The target is a DUF2584 domain-containing protein from Bacillaceae.

Target sequence: MPMTMQANLVTTGREKRLEGNVFEVSLDGYMLFILDHPVPVQKKENSSPVGKAVIKELTWKEDTTHLVYELIDLHSVN

Starting antibody Fv, numbered sequentially along each chain: VH: QITLKESGPTLVKPTQTLTLTCTFSGFSPSTKLYSDSWIRQPPGKALEWLASIFKSDKKLYNPSLKSRLTVTKDTSKNQVVLTMTNMDPVDTATYYCARDDGRGLSYWGQGTLVTVSS VL: DIQMTQSPSSLSTSVGDRVTITCRASQDVGERLAWYQQKPGKAPKLLIYDADKLQSGVASRFSGSGSGTDFTFTISSLQPEDVATYFCQQDLYYPLTFGQGTKLEIK

Modelled complex:
């Protein structure tokens, strides 16, 4: 499946907290995210972002993208 | 099923340092990720989060109290310890420890009332 | 910090009545919202997590709903043992914050 560049992190409600404001999520398909750069984060594709996230880790396996990210700016939503 | 119990002094004079210990007992299932928190409740008032310590040893503190708080853990003793410096009568509250097992604060101690008085 | 505001502050009603308590977050917390029950002299007990999920061992008359900033906690048929104070809490972003509580009494 071709890899797609993502401008926003859409978590689909599958995110789980690792520690502090750091979360993990597994998403269907292979997706490309820029590391160490803020991206808007939202639950659903058509939702407003709840804040910004910085992707710390990205792993592709079995048609899945696994991310570790940190929420950094809840007050910048709009 | 784990149980939590807070221990420490119940009366502290102003300016003194409070040290509270949360002791975990019972058999904990294999919880991959968890955090332990200290939360206080002044009489008749809302709960206030003080500090958390994660399985990874990452520590977070309430920003309004950050300079006064230290949380540590000793996994060999199944203990989490809170230290709060420069106590004041406004800090009179029931202090709880609680564990978040990924759902929310699923396990709480019984709480200990700490009175700060001359 | 995310402020949590509950309504009403207190409520007095009859056994068997439906009870509704609301919680508003000052910012979008998604579905990361929990409800706790606290009886006098006791620690809080988790009832609802992730806005609408019932904790293990909690009676089915308790439920939650909502997303974003507006959340509702419901007791479908009030029982005598439900006399308590109920708190919401956001679980999205540290510092964790709690609502001020709603004291529930029976007439």
């Amino acid at each position: 499946m071709p890899m797609t560049m993502q401008a926003n992190l859409v978590t689909t409600g599958r995110e789980k907290r690792l520690e502090g404001n750091v979360f993990e999520v597994s998403l269907d398909g292979y997706m490309l995210f820029i590391l160490d750069h803020p991206v808007p984060v939202q639950k659903k594709e058509n939702s407003s972002p709840v804040g910004k996230a910085v992707i710390k880790e990205l792993t592709w396996k079995e048609d899945t993208t696994h991310l570790v990210y940190e929420l950094i700016d809840l007050h910048s939503v709009n | 099923q784990i149980t939590l119990k807070e221990s420490g002094p119940t009366l502290v004079k102003p300016t003194q340092t409070l040290t509270l210990t949360c002791t975990f007992s019972g058999f904990s299932p294999s919880t991959k990720l968890y955090s332990d928190s200290w939360i206080r409740q002044p009489p008749g008032k809302a709960l206030e989060w003080l500090a958390s310590i994660f399985k990874s040893d990452k520590k977070l503190y309430n920003p309004s109290l950050k300079s006064r708080l230290t949380v540590t853990k000793d996994t060999s003793k199944n203990q989490v310890v809170l230290t709060m410096t420069n106590m004041d009568p406004v800090d009179t509250a029931t202090y709880y420890c609680a564990r978040d097992d990924g759902r929310g604060l699923s396990y709480w101690g019984q709480g200990t009332l700490v009175t700060v008085s001359s | 910090d995310i402020q949590m505001t509950q309504s009403p502050s207190s409520l007095s009603t009859s056994v068997g009545d439906r009870v509704t308590i609301t919680c508003r977050a000052s910012q979008d917390v998604g579905e990361r919202l929990a409800w706790y029950q606290q009886k006098p002299g006791k620690a809080p007990k988790l009832l609802i997590y992730d806005a609408d999920k019932l904790q293990s061992g909690v009676a089915s008359r308790f439920s939650g709903s909502g997303s974003g900033t507006d959340f509702t906690f419901t007791i479908s048929s009030l029982q005598p043992e439900d006399v308590a104070t109920y708190f919401c809490q956001q679980d999205l972003y540290y510092p964790l914050t709690f609502g001020q509580g709603t004291k529930l009494e029976i007439k």

All structures and binding outcomes here are computed predictions, not measurements.

Round 1 pairs heavy-chain Lys58Asp with light-chain Asp91Glu. The lysine rests against target Glu19, and Asp91 makes a backbone hydrogen bond with target Arg17. Modelling suggests poorer binding, so the starting design remains the current lead. No reliable binding geometry emerges, though an acid placed beside target Glu19 could be repelled.

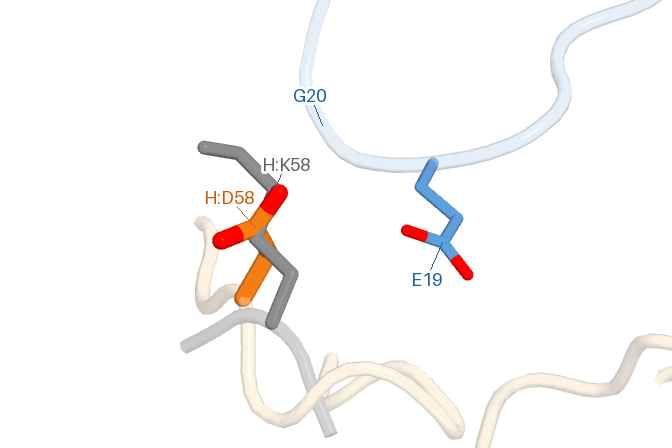
Heavy-chain Lys58Asp, with the old side chain in gray, the new one in orange, and target Glu19 and Gly20 in blue. Throughout, dashed lines are the polar contacts of just the one model drawn; some don't hold up in repeat predictions, and the text doesn't count them.

Round 2 tries light-chain Glu31Tyr/Tyr93Asn. Glu31 forms a salt bridge with target Lys43, while Tyr93 lies against target Asn21, Leu71 and Leu74. With these edits, the complex is expected to form less readily, and both are dropped. The variant cannot be placed confidently, but it plausibly sacrifices both a charge pair and cover for the leucines.

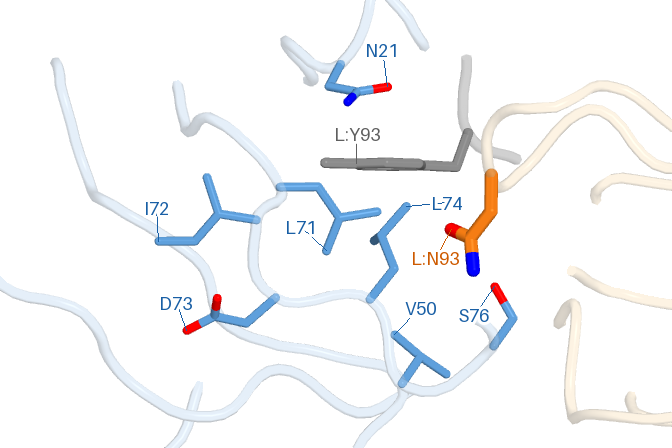
Light-chain Tyr93Asn with target Asn21, Leu71, Ile72 and Leu74.

Round 3 combines heavy-chain Leu33Phe with light-chain Asp28Trp. The leucine touches target Leu18, and the aspartate touches target Val50. Grafting these edits onto the current lead greatly improves its predicted grip, and both are carried forward.

Trp28 packs against target Lys43, Val50 and Leu74, and its backbone hydrogen-bonds to that of target His75. Phe33 has no stable partner. Light-chain Gln27 and heavy-chain Tyr34 gain hydrogen bonds to the target backbone at Leu74 and Gly20, respectively, while some packing elsewhere is lost. A large aromatic ring probably suits the nonpolar patch better than a carboxylate, which is costly to remove from water, although the paired edits prevent a firm attribution.

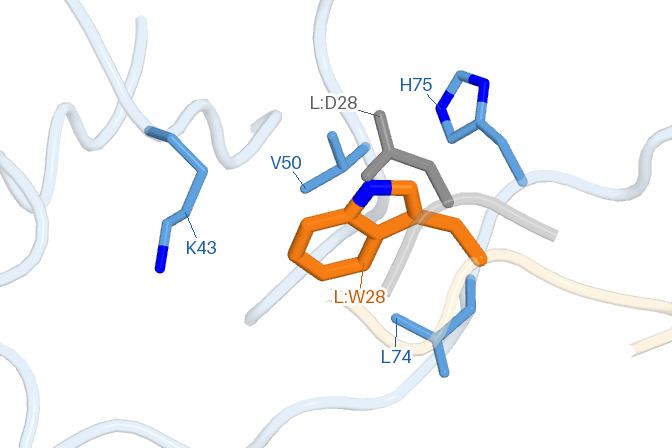
Light-chain Asp28Trp with target Lys43, Val50, Leu74 and His75.

Round 4 makes heavy-chain Lys58Asn and light-chain Trp28Asp. The lysine now only grazes target Glu19 and Val22, whereas the tryptophan covers the patch around target Val50. After these edits, the binder shows a large predicted loss in affinity, and the current lead stands. The new contacts are uncertain, but the result hints that heavy-chain Phe33 cannot sustain the earlier gain alone.

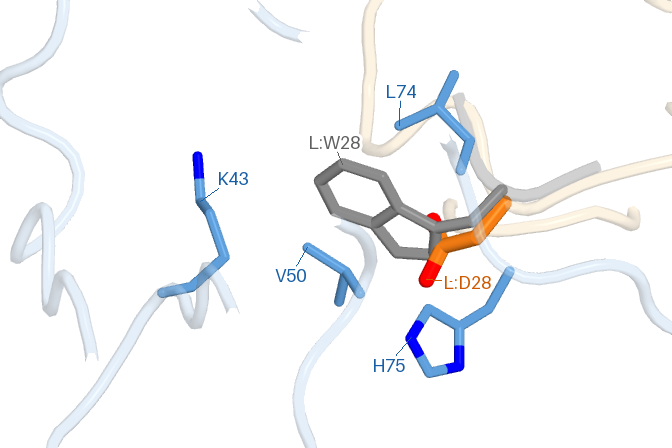
Light-chain Trp28Asp, overlaid on the earlier design's pose, with target Lys43, Val50, Leu74 and His75.

Round 5 introduces heavy-chain Phe54Tyr/Ser56Asn. The phenylalanine sits against target Glu19 and Gly20, and the serine hydrogen-bonds to that glutamate. The computed verdict is that the pair stabilizes binding, and this variant becomes the current lead.

Tyr54 keeps the ring's contacts, reaches target Arg17 and hydrogen-bonds to the backbone of target Gly20, a bond that heavy-chain Tyr34 gives up. Asn56 still bonds to target Glu19, and heavy-chain Leu60 regains contact with target Gly20. Tyrosine may help by adding a polar anchor without sacrificing packing, but its share is not isolated.

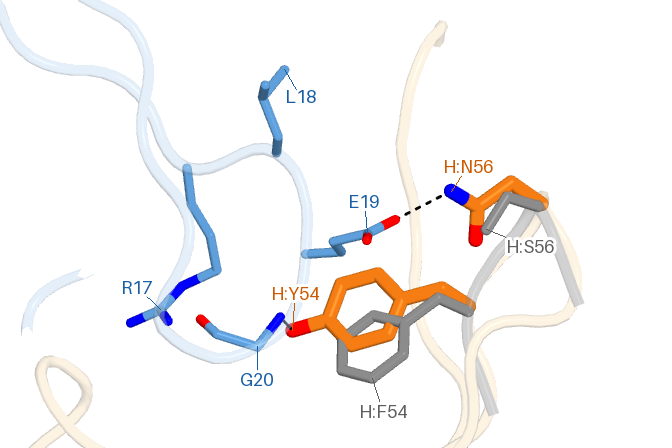
Heavy-chain Phe54Tyr/Ser56Asn with target Arg17, Leu18, Glu19 and Gly20.

Round 6 tests light-chain Leu92Asp/Tyr93Phe. Leu92 contacts target Phe23, Leu71 and Leu74 and makes a backbone hydrogen bond with target Arg17. Tyr93 packs alongside it and bonds to the backbone of target Ile72. Predicted engagement wanes sharply, and the edits are discarded. There is no dependable structure, but a charge among nonpolar residues and a missing hydroxyl are both plausible costs.

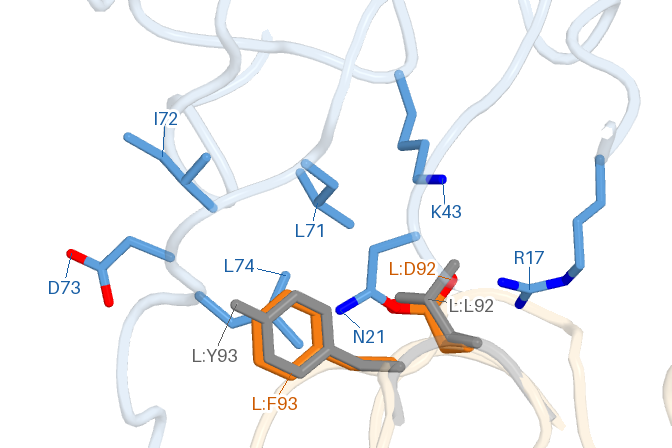
Light-chain Leu92Asp/Tyr93Phe with target Arg17, Asn21, Leu71, Ile72 and Leu74.

Round 7 joins heavy-chain Lys58Arg to light-chain Leu92Val. The lysine leans on target Glu19, and the leucine meets the cluster around target Leu71. The calculation suggests much poorer binding, so neither is kept. The binder shifts position, and neither new residue holds a steady contact. Valine may be too short for the cluster, though arginine could also contribute.

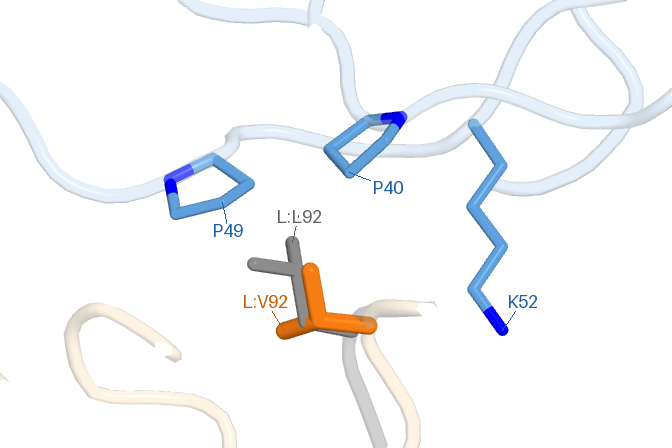
Light-chain Leu92Val, with the old binder overlaid on the new pose, and target Pro40, Pro49 and Lys52.

Round 8 applies light-chain Tyr93Leu/Tyr94His. Tyr93 holds target Ile72 and its neighbours, while Tyr94 covers target Gly20 and Asn21 and makes a backbone hydrogen bond with the latter. The edited complex is predicted to form far less readily, leaving the current lead in place. His94 adds a hydrogen bond to target Asn21, but Leu93 loses target Ile72, and light-chain Gln27 and Trp28 lose their bonds to the target backbone. These anchors seem to outweigh even a new salt bridge between heavy-chain Lys58 and target Glu19.

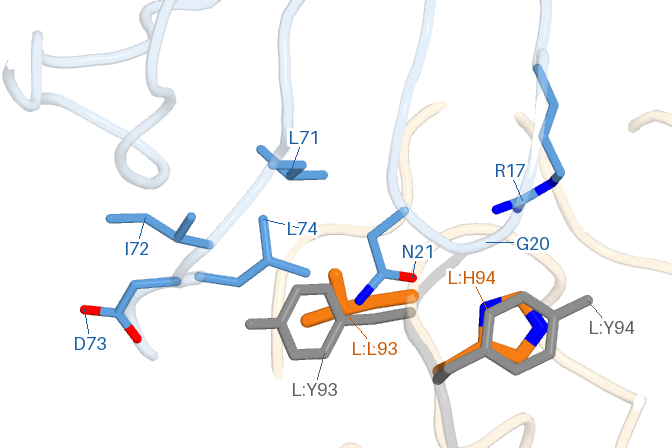
Light-chain Tyr93Leu/Tyr94His with target Gly20, Asn21, Leu71, Ile72 and Leu74.

Round 9 makes light-chain Gln27Glu/Leu92Ile. The glutamine touches target Ser76 and bonds to the backbone of target Leu74, and the leucine reaches target Phe23. Adding these edits greatly loosens the modelled grip, and they are set aside. Glu27 only skims the target, and Ile92 loses target Phe23 while keeping its other contacts. Likely causes are glutamate's lack of a side-chain hydrogen-bond donor and isoleucine's different branching.

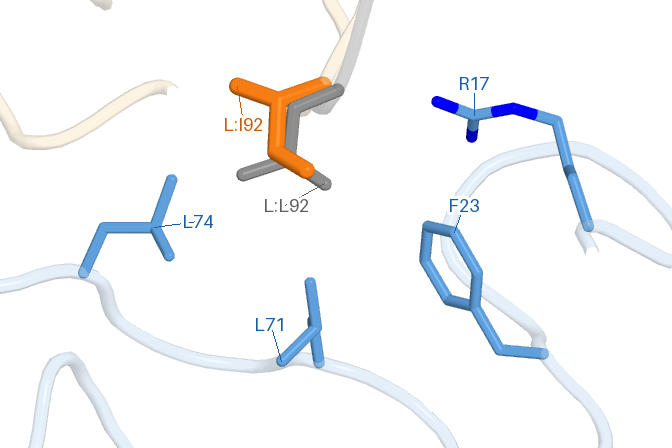
Light-chain Leu92Ile with target Arg17, Phe23, Leu71 and Leu74.

Round 10 pairs heavy-chain Phe33Leu with light-chain Trp28Leu. Phe33 has no steady partner, while Trp28 holds target Val50 and the backbone of target His75. Afterward, predicted affinity falls far below that of the current lead, which is retained. Leu33 recovers target Leu18, but Leu28 merely brushes the surface, and light-chain Ser26 and Gln27 lose their bonds to target Val77 and Leu74. The tryptophan's bulk may brace this whole loop.

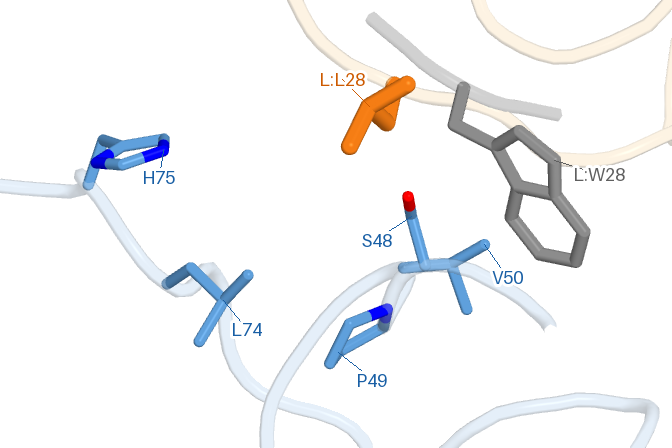
Light-chain Trp28Leu with target Ser48, Pro49, Val50, Leu74 and His75.

Round 11 combines heavy-chain Tyr54Phe with light-chain Tyr94Ile. Both tyrosines touch target Gly20, with Tyr54 bonding to its backbone. The pair is computed to be strongly destabilizing for binding and is not adopted. No clear arrangement emerges. Phenylalanine lacks the hydroxyl, but earlier designs accommodated it, so losing the ring at light-chain 94 may matter as well.

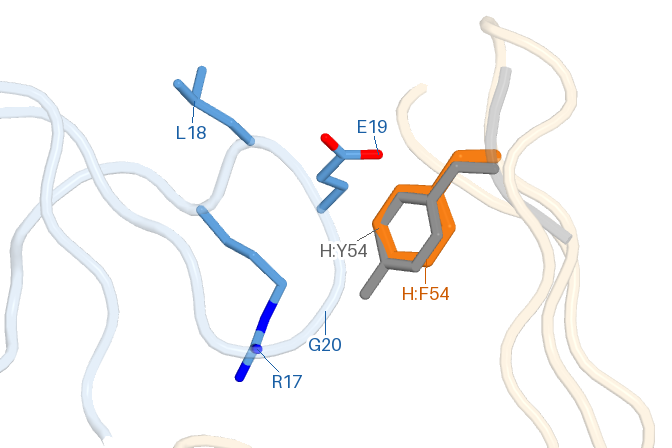
Heavy-chain Tyr54Phe with target Arg17, Leu18, Glu19 and Gly20.

Round 12 tries light-chain Tyr93Phe/Tyr94Leu. Both rings contact target Asn21, and Tyr93 bonds to target Ile72. Modelled engagement drops steeply, so both tyrosines stay. The contacts cannot be resolved, though the removed hydroxyl and ring are reasonable suspects.

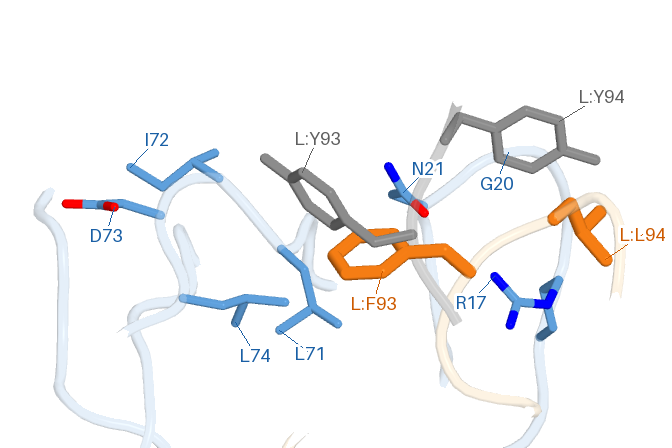
Light-chain Tyr93Phe/Tyr94Leu with target Gly20, Asn21, Leu71, Ile72 and Leu74.

Round 13 introduces heavy-chain Asn56His and light-chain Gln27Tyr. The old residues hydrogen-bond to target Glu19 and Leu74, respectively. The prediction points to much poorer binding, and both edits are dropped. His56 keeps its bond, but Tyr27 packs along target Leu74, His75 and Ser76 without one, and heavy-chain Tyr54 loses its packing against target Gly20. Added bulk apparently cannot replace a well-placed amide.

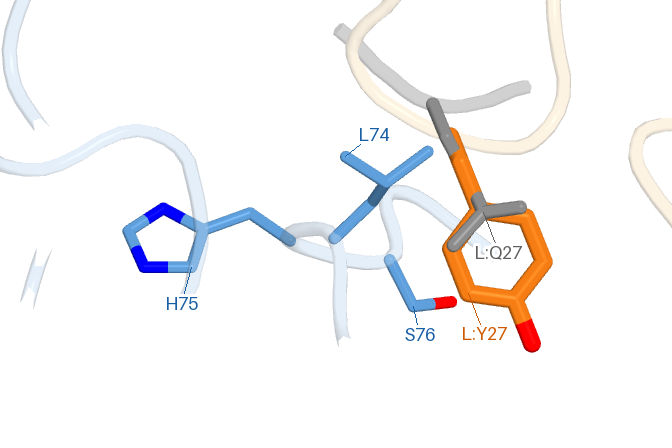
Light-chain Gln27Tyr with target Leu74, His75 and Ser76.

Round 14 tests light-chain Arg32His/Tyr94Pro. Arg32 bonds to the backbone of target Glu15 but sits near the like charge of target Arg17, and Tyr94 makes its backbone bond with target Asn21. With these edits, the complex is expected to form much less readily, and the current lead stands. The geometry is uncertain. Proline lacks a backbone amide hydrogen and histidine has less reach than arginine, so both bonds may be lost.

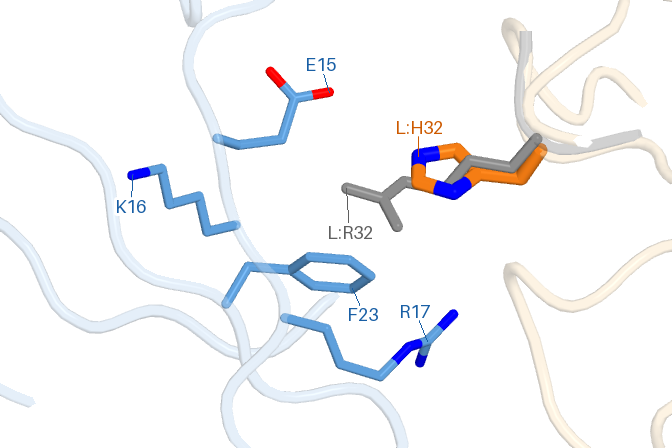
Light-chain Arg32His, overlaid on the earlier design's pose, with target Glu15, Lys16, Arg17 and Phe23.

Round 15 makes heavy-chain Phe33Tyr/Tyr54Trp. Phe33 makes no lasting contact, while Tyr54 spans target Arg17, Glu19 and Gly20. Grafting the pair onto the current lead loosens its predicted grip, so neither is kept. Both new rings touch target Leu18, but Trp54 loses target Gly20, and light-chain Trp28 loses its bond to target His75. The extra packing seemingly fails to repay the lost hydrogen bonds.

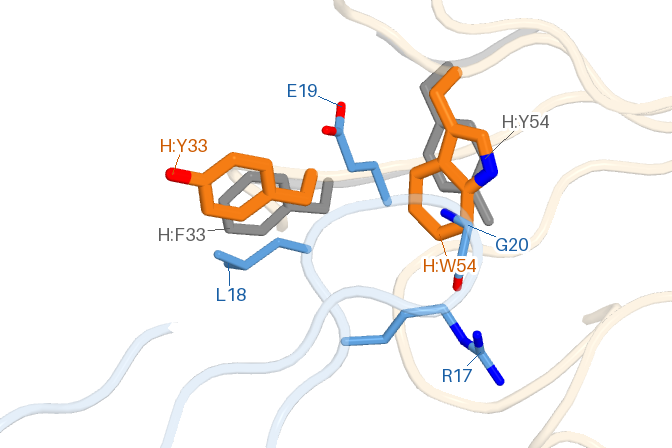
Heavy-chain Phe33Tyr/Tyr54Trp with target Arg17, Leu18, Glu19 and Gly20.

Round 16 joins heavy-chain Phe33Ile to light-chain Trp28Asp. Of the old residues, only the tryptophan holds the target steadily, at Val50 and His75. The edited binder shows a large loss in computed affinity and is discarded. Ile33 makes only glancing contact. Asp28 still touches target Val50, but light-chain positions 26 to 28 all lose their bonds to the target backbone, again suggesting that tryptophan supports the loop.

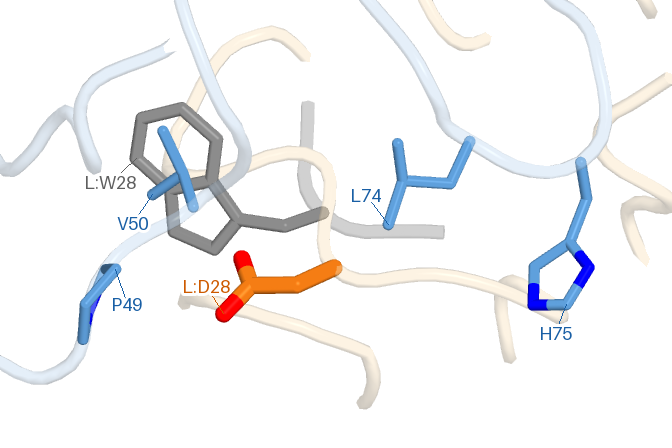
Light-chain Trp28Asp with target Pro49, Val50, Leu74 and His75.

Round 17 applies heavy-chain Lys58Met/Leu60Asn. The old residues rest on target Glu19 and Gly20, respectively. The predicted verdict is strongly destabilizing for binding, and the current lead is unchanged. No trustworthy structure explains this, although removing a positive charge near the glutamate and a nonpolar contact could both contribute.

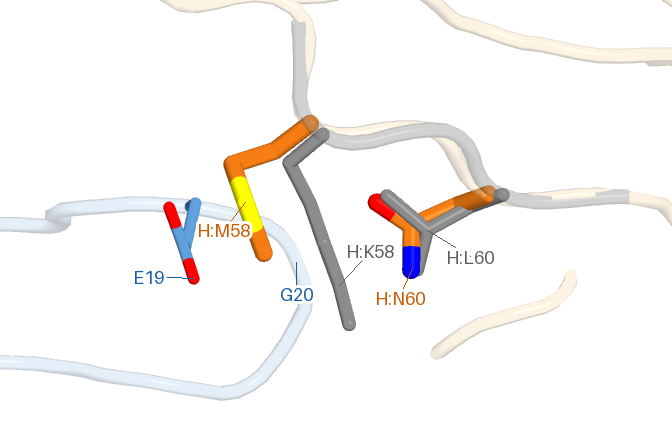
Heavy-chain Lys58Met/Leu60Asn, overlaid on the earlier design's pose, with target Glu19 and Gly20.

The best design overall comes from round 5 and carries heavy-chain Leu33Phe/Phe54Tyr/Ser56Asn and light-chain Asp28Trp. It is predicted to bind far better than the start, with moderate confidence in its modelled interface.

Final sequence: VH: QITLKESGPTLVKPTQTLTLTCTFSGFSPSTKFYSDSWIRQPPGKALEWLASIYKNDKKLYNPSLKSRLTVTKDTSKNQVVLTMTNMDPVDTATYYCARDDGRGLSYWGQGTLVTVSS VL: DIQMTQSPSSLSTSVGDRVTITCRASQWVGERLAWYQQKPGKAPKLLIYDADKLQSGVASRFSGSGSGTDFTFTISSLQPEDVATYFCQQDLYYPLTFGQGTKLEIK

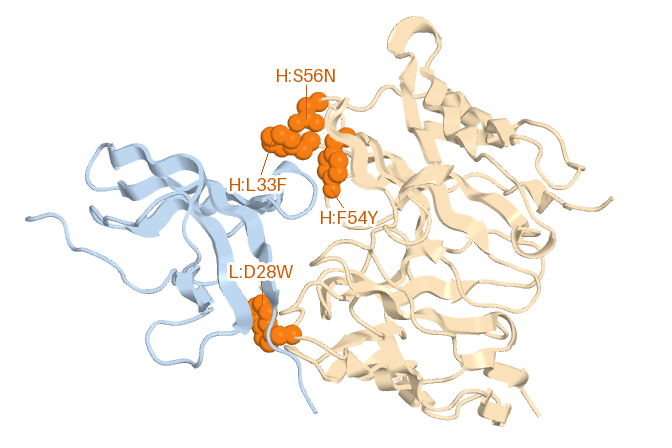
The whole final complex, with the target in pale blue, the binder in pale orange and side chains that differ from the start as orange spheres.

Against this target, the predictions favor nonpolar packing combined with hydrogen bonds to exposed backbone. Because edits came in pairs, preferences at single positions remain inferences. On the light chain, they favor a bulky Trp28 over target Val50, the amide of Gln27 beside target Leu74, and Leu92 against target Phe23, Leu71 and Leu74. Tyrosines suit light-chain 93 and 94, where they hold target Ile72 and Asn21, while the acidic light-chain Glu31 and Asp91 pair with target Lys43 and Arg17.

On the heavy chain, the predictions favor Tyr54, a compact polar Asn56, Lys58 and Leu60 around target Glu19 and Gly20. Heavy-chain Phe33 is retained, though its contacts do not explain any benefit. The predictions disfavor acids at light-chain 27, 28 and 92, smaller replacements for the interface aromatics, and extra bulk that costs a hydrogen bond to the target backbone. Even conservative swaps, such as valine or isoleucine at light-chain 92 and phenylalanine at light-chain 93, appear only in variants predicted to bind far more weakly.